The starting design is an antibody Fv against an Amycolatopsis transcriptional regulator with an XRE-family helix-turn-helix domain.

Target: MHEATPELGAALRAARKNAHWGVRELARRVGVHPAVISSWELGHRTPKPLDVAGILGALGVVGEQRQWILRMALTADLDRSLPGG

Starting design: VH: DVQLQESGPSLVKPSQTLSLTCSVTGDSVARGIWSWIRKFPGNRLEYMGYVDFLGFTFYNPSLKSRISITRDTSKNQYYLDLNSVTTEDTATYYCANGGLSYWGQGTLVTVSA VL: DIVLTQSPATLSVTPGNSVSLSCRASQSVGYYLHWYQQKSHESPRLLIKYADLLESGIPSRFRGRGRGTRFRLSINSVETEDFGMYFCQQRQNFLQTFGGGTKLEIK

In silico complex, binder last:
């Protein structure tokens, strides 16, 4: 099991908390069920890079932190499509 | 498990280039972000920079004119080159992943005449 | 550069007691602050990520809290394996920085 998905989830949770948003508000803004947001943050599912970009846009994450989180999203997406180990 | 290991000389003369290799097992340097950090005598840690999966780099501005971080995905390795070293570059050098959750064991490099 | 100031520089404690370490940032880092332990002749070990999230495999006696510019690491009922250096680290910017460290030592 690659650790990229849990790491991305933790970063997304931090970004949401920085914006002072709840899970339900974010879910409404990006058009998914709140359980989907929770699943992504806890590392139970890997969001697609476009989902991550939408989340960051909704939260107003810009600059270097946006670039960092998007790199994490791309890493997690690659790991999901490859064999474990 | 992901493992990182530094290798290279333990002694470098002033004005020379310090060159280190990080060998990665259990993951691919073709993905993710790969960092170099050093620890000076007296326990001060300094982030030096990274190379990412697209080959883009970030360098600490204090080192920008002297530092180069590169990779060789066929060998699953990435490298640190630090030019024109002085005794102030004496430190333990670590390689680490982007999240700094996996670290090499560190290698002490002494810069002296 | 974002400067992280840790206090105290040294903290002496008897095993079984609890301690709290401080990290103050020169400007807001939001929740993008992490805590590391480093024992003699070892590499740093990630303990807490994003201010309050315990890294996998780290004992639950470690707890982080804070946001913005003020952060604390608590260790409940210190054990003998906990002695060593503790560093905070921020990743608000690409230029990541570390605090000067707090040495936790046996009283």
């Amino acid at each position: 099991m690659h650790e990229a998905t849990p790491e991305l989830g933790a970063a997304l949770r931090a970004a949401r908390k920085n914006a002072h948003w709840g899970v339900r508000e974010l879910a409404r803004r990006v058009g998914v069920h709140p359980a989907v947001i929770s699943s992504w943050e806890l590392g139970h599912r890997t969001p697609k890079p476009l989902d991550v970009a939408g989340i960051l846009g909704a939260l107003g994450v810009v600059g270097e932190q946006r670039q960092w989180i998007l790199r994490m999203a791309l890493t997690a997406d690659l790991d999901r499509s490859l064999p474990g180990g | 498990d992901v493992q990182l290991q530094e290798s290279g000389p333990s002694l470098v003369k002033p004005s020379q280039t310090l060159s280190l290799t990080c060998s990665v097992t259990g993951d691919s340097v073709a993905r993710g972000i790969w960092s170099w950090i050093r620890k000076f005598p007296g326990n001060r840690l300094e982030y030096m920079g990274y190379v990412d999966f697209l080959g883009f780099t970030f360098y600490n501005p204090s080192l920008k004119s002297r530092i180069s971080i590169t990779r060789d995905t066929s060998k699953n390795q990435y490298y640190l080159d630090l030019n024109s070293v002085t005794t102030e570059d004496t430190a333990t050098y670590y390689c680490a992943n982007g999240g700094l959750s996996y670290w090499g064991q560190g290698t002490l490099v002494t810069v002296s005449a | 550069d974002i400067v992280l100031t840790q206090s105290p520089a040294t903290l002496s404690v008897t095993p079984g007691n609890s301690v709290s370490l401080s990290c103050r940032a020169s400007q807001s880092v939001g929740y993008y602050l992490h805590w590391y332990q480093q024992k003699s002749h070892e590499s740093p070990r990630l303990l807490i990520k994003y201010a309050d999230l315990l890294e996998s495999g780290i004992p639950s006696r470690f707890r982080g809290r804070g946001r913005g510019t003020r952060f604390r690491l608590s260790i409940n009922s210190v054990e003998t394996e906990d002695f060593g250096m503790y560093f905070c680290q921020q990743r608000q910017n690409f230029l990541q920085t570390f605090g000067g460290g707090t040495k936790l030592e046996i009283k």

HC and LC mark the binder's heavy and light chains, each numbered sequentially; unprefixed residues are the target's. Every structure and outcome here is a computed prediction, not a laboratory measurement.

HC I33, HC Y50, LC R91 and LC F94 surround the target's W68. HC F53 lies against L74, while HC D52 and HC R31 form salt bridges with R71 and D79, respectively. On another helix, LC Y50 covers A10, A11 and A14, and LC Y31 meets K17 and N18.

## Variant 1

Would HC R31→D/HC F53→D/LC Y31→D mature affinity? No, predicted affinity erodes sharply.

The variant cannot be placed confidently. The aspartates remove two aromatic packing surfaces and the bridge to D79, which probably now faces a repelling charge.

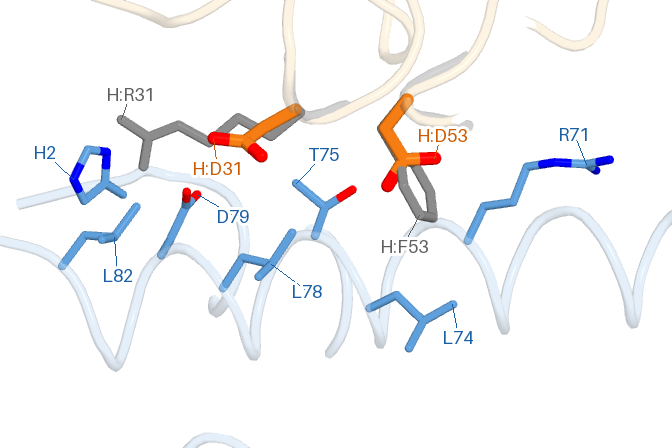
HC F53→D/HC R31→D overlaid on the earlier pose near L74 and D79, with old side chains gray, new ones orange and target residues blue. Each close-up shows one of several predicted models, with close polar atoms joined by dashes; the description keeps to bonds found in a majority of the models.

## Variant 2

How does HC Y50→Q/LC N93→R/LC F94→R compare with the running best? It is predicted to underperform.

LC R94 holds E64 but loses Q67 and W68. HC Q50 only grazes W68, and LC R91 stops packing there. Uncovering this large hydrophobic ring is the likely cost.

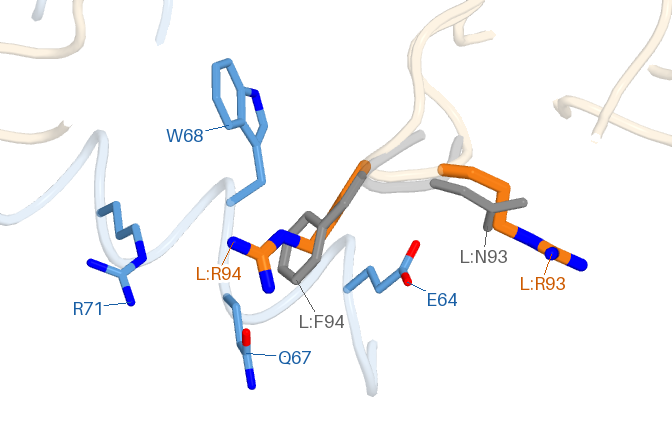
LC F94→R/LC N93→R beside E64, Q67 and W68.

## Variant 3

Is HC R31→E/LC R91→I/LC F94→R likely to harm binding? Yes, harm is predicted.

HC E31 puts a like charge beside D79, and both LC positions release W68. LC R94 gains a salt bridge to E64, apparently too little compensation.

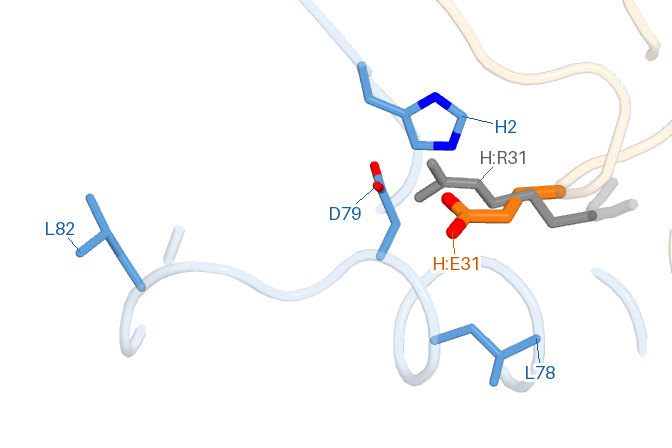
HC R31→E near D79 and L82.

## Variant 4

How would affinity change with LC Y50→L/LC Q92→D? It is predicted to be much lower.

No reliable pose emerges. Leucine may cover the alanine patch less well than a flat ring, and LC D92, whose predecessor only brushes Q65, may repel neighboring E64.

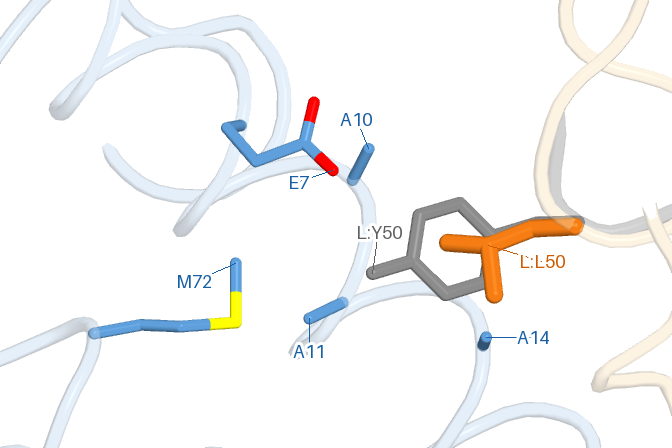
LC Y50→L overlaid on the earlier pose by A10, A11 and A14.

## Variant 5

Would LC G30→E/LC N93→V count as affinity-maturing? No, computed affinity falls steeply.

The original residues only skim N18 and E64, respectively, and the new pose is uncertain, so contacts do not explain the loss. The loop may need glycine's flexibility.

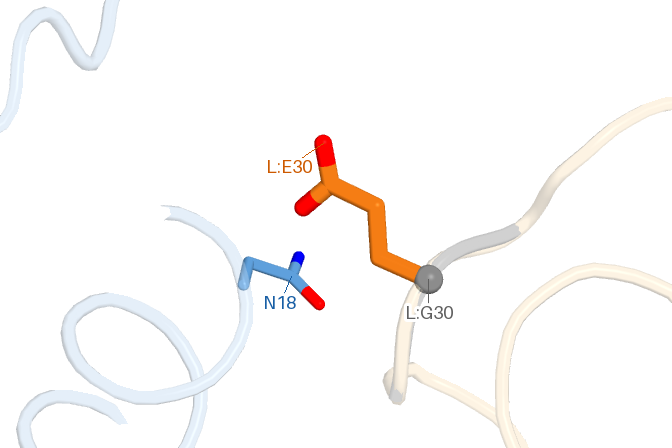
LC G30→E overlaid on the earlier pose beside N18.

## Variant 6

How does HC R31→F/LC Q92→L/LC F94→Q fare against the running best? It is expected to underperform badly.

HC F31 rests on L78 and L82 but cannot bridge to D79. LC Q94 and LC R91 both lose their backbone hydrogen bonds and W68 packing, while LC L92 stays peripheral. The added hydrophobic contact seems a poor trade.

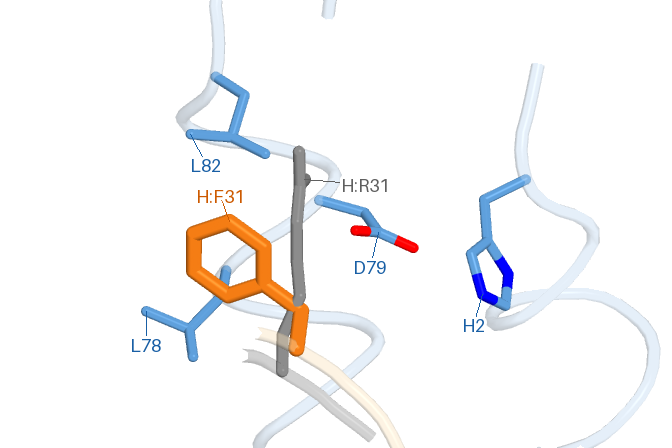
HC R31→F among L78, D79 and L82.

## Variant 7

Is LC Y31→E/LC Q92→E/LC F94→W likely to be harmful? Yes, the predicted harm is large.

With no dependable pose, the reasons are tentative. Glutamate may pack poorly against K17 and N18 or repel E64, and tryptophan may be too bulky beside W68.

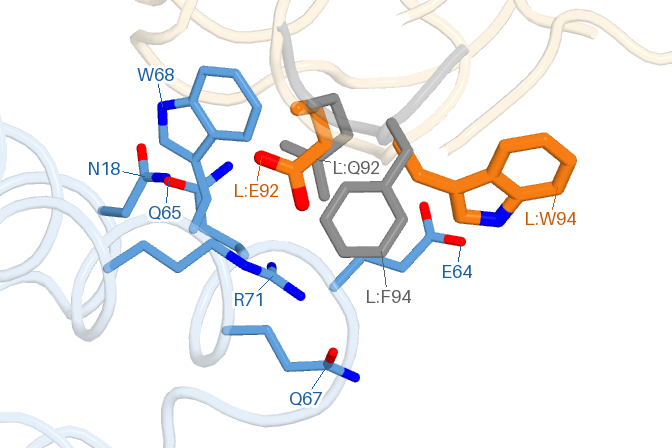
LC F94→W/LC Q92→E overlaid on the earlier pose near E64, Q65 and W68.

## Variant 8

Where would LC Y32→P/LC F94→I leave affinity? Far lower, by prediction.

The rings that meet A14 and Q65 (LC Y32) and E64, Q67 and W68 (LC F94) are gone, and placement becomes uncertain. Proline may also distort its loop.

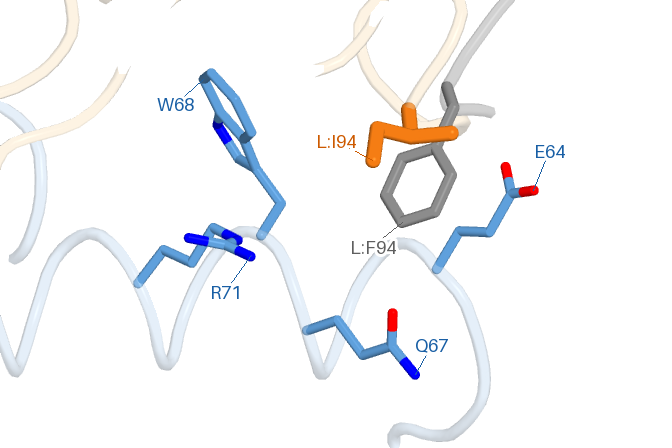
LC F94→I with E64, Q67 and W68.

## Variant 9

Would LC Y31→L/LC Q92→M mature affinity? Yes, predicted affinity improves, and this becomes the running best.

LC L31 preserves the packing on K17 and N18 and the backbone hydrogen bond to N18, so the ring appears dispensable. LC M92 still only brushes Q65. Although LC Y32 loses A14, framework residue LC R67 now packs against H20 and hydrogen-bonds to the K17 and N18 backbone, which may explain the gain.

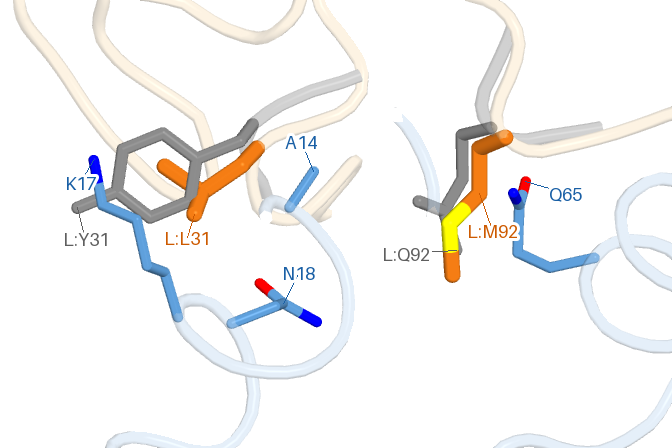
LC Y31→L/LC Q92→M near K17, N18 and Q65.

## Variant 10

How does HC G32→R/LC N93→Y/LC L95→N compare with the running best? It is predicted to outperform it, and all three mutations carry forward.

Where glycine merely grazes T75, HC R32 adds a second salt bridge to D79. That plausibly outweighs lost packing of HC R31 on D79 and LC R91 on W68. Neither LC mutation gains a contact, though either could contribute indirectly.

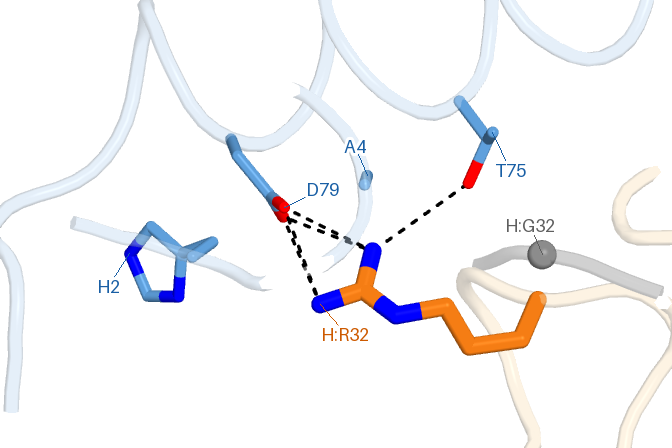
HC G32→R near T75 and D79.

## Variant 11

Is HC Y50→R/LC Y50→N likely to hurt binding? Yes, severely, according to the prediction.

HC Y50 packs against W68 and hydrogen-bonds to R71 in the running best, while LC Y50 covers the alanines. The variant finds no convincing pose; polar replacements probably suit these surfaces poorly, and arginine may repel R71.

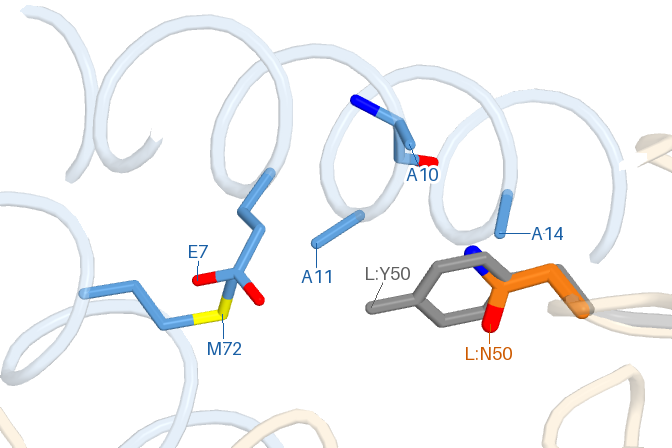
LC Y50→N overlaid on the earlier pose by A10, A11 and A14.

## Variant 12

How would affinity compare after LC Y32→I/LC F94→V? It is expected to be far lower.

Branched aliphatic residues replace the rings against Q65 and W68, leaving the pose unresolved. Hydrophobicity alone seems insufficient at one or both positions.

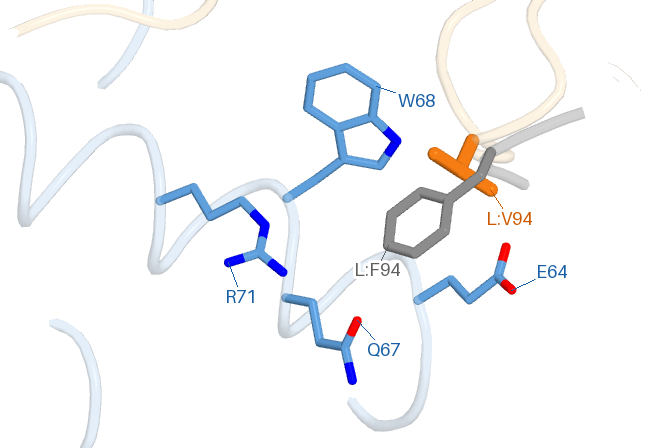
LC F94→V beside E64, Q67 and W68.

## Variant 13

Would HC F53→W/HC G98→P/LC F94→L be affinity-maturing? No, modelled affinity erodes greatly.

HC W53 keeps R71 and L74 but loses L78. LC L94 retains only E64, and HC P98 gives up glycine's faint touch on W68. Thinner coverage of W68 probably contributes.

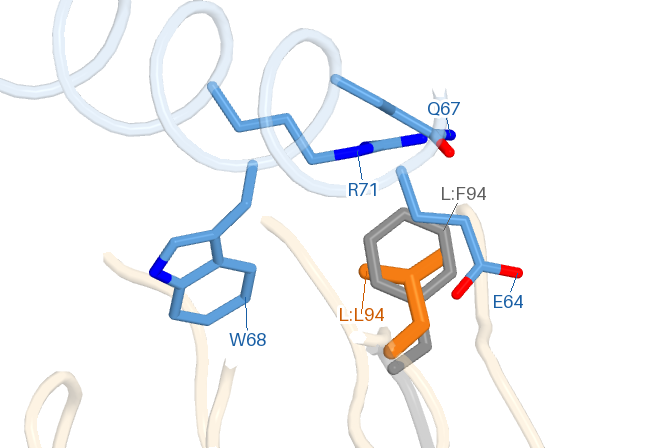
LC F94→L near E64, Q67 and W68.

## Variant 14

How does HC I33→Q/HC F56→E/HC G99→T measure up? It is predicted to outperform the running best and takes its place.

HC T99 packs against E7, which glycine hardly reaches. HC Q33 eases off W68, but LC R91 and LC Q96 now pack there. HC position 56 has no stable contact before or after. Either the E7 contact or the repacking could supply the benefit.

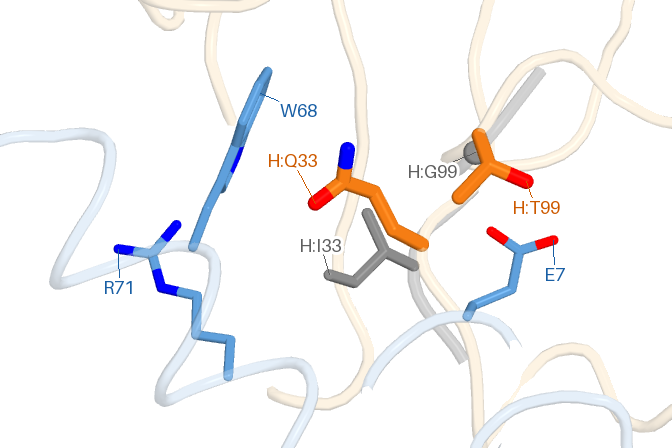
HC I33→Q/HC G99→T with E7 and W68.

## Variant 15

Is HC Q33→L/HC T99→K likely to harm binding? Yes, weaker binding is predicted.

HC L33 gains packing on W68, and HC K99 adds a salt bridge to E7. However, LC R91 and LC Q96 lose W68, and HC F53 loses T75. Attractive local contacts apparently come at their neighbors' expense.

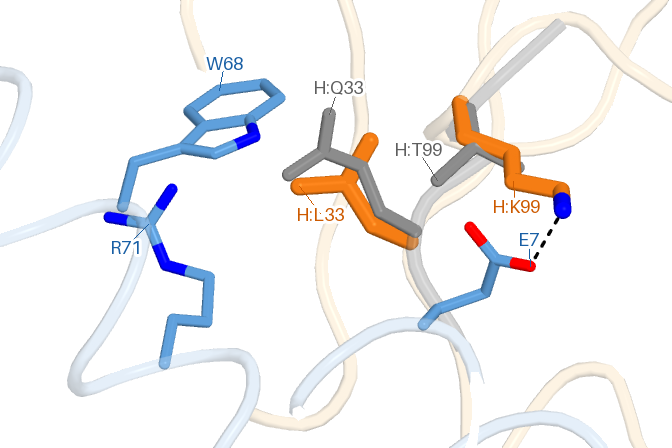
HC T99→K/HC Q33→L with E7 and W68.

## Variant 16

What would HC R31→S/LC Y32→R/LC D52→L do to affinity? Computed affinity is much lower.

The mutations remove charged partners of D79 and K17 along with the ring against Q65. No trustworthy pose remains, probably because several anchors go at once.

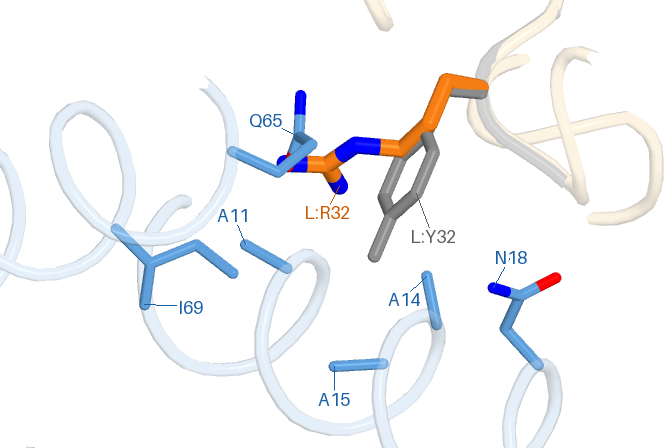
LC Y32→R overlaid on the earlier pose near A14 and Q65.

## Variant 17

Would LC L53→I/LC M92→G mature affinity? No, predicted affinity drops sharply.

LC I53 still meets A10, and LC G92 stays marginal. Despite gains elsewhere, LC R91 loses W68 and its backbone hydrogen bond to Q65, and HC F53 leaves T75. Glycine may loosen the loop that positions LC R91.

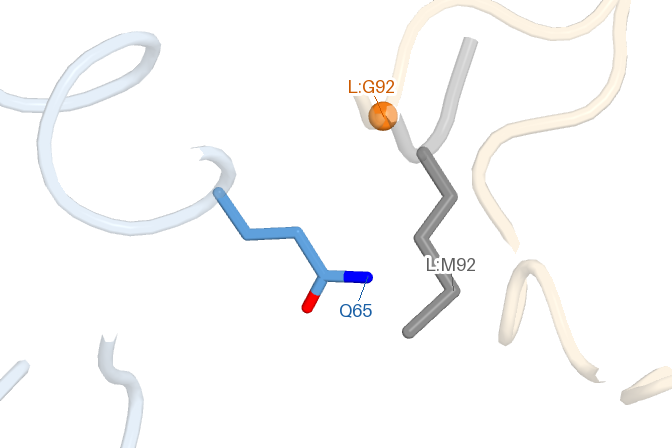
LC M92→G beside Q65.

## What the target wants

The best design is variant 14, predicted to bind far better than the start. It carries HC G32→R/HC I33→Q/HC F56→E/HC G99→T and LC Y31→L/LC Q92→M/LC N93→Y/LC L95→N.

Final design: VH: DVQLQESGPSLVKPSQTLSLTCSVTGDSVARRQWSWIRKFPGNRLEYMGYVDFLGETFYNPSLKSRISITRDTSKNQYYLDLNSVTTEDTATYYCANGTLSYWGQGTLVTVSA VL: DIVLTQSPATLSVTPGNSVSLSCRASQSVGLYLHWYQQKSHESPRLLIKYADLLESGIPSRFRGRGRGTRFRLSINSVETEDFGMYFCQQRMYFNQTFGGGTKLEIK

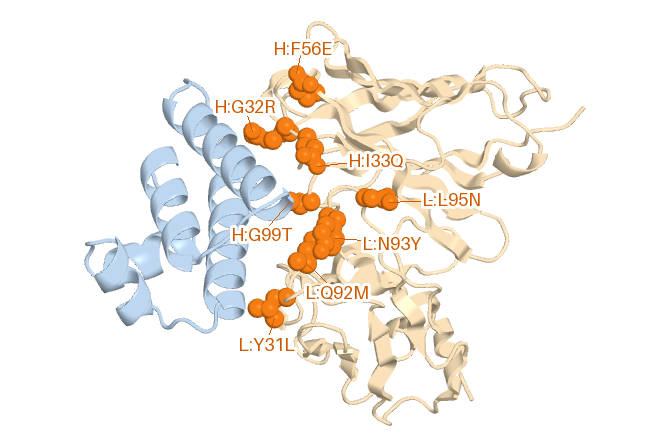
The final complex, with the target pale blue, the binder pale orange and side chains changed from the start as orange spheres.

Because mutations always come in groups, individual preferences are inferences. The predictions favor enclosing W68 with HC Y50, LC R91, LC Q96 and LC F94; every variant replacing that phenylalanine fares worse. They also favor aromatic rings at LC Y50 over the alanines, LC Y32 against Q65 and HC F53 against L74, while leucine suffices at LC 31 and threonine suits HC 99 beside E7.

Around this core, they favor complementary charges: HC R31 and HC R32 for D79, HC D52 for R71 and LC D52 for K17, with LC R67 bonding to nearby target backbone. They disfavor acidic residues at HC 31 or LC 30, 31 and 92, glycine at LC 92, and new salt bridges gained at the cost of packing around W68.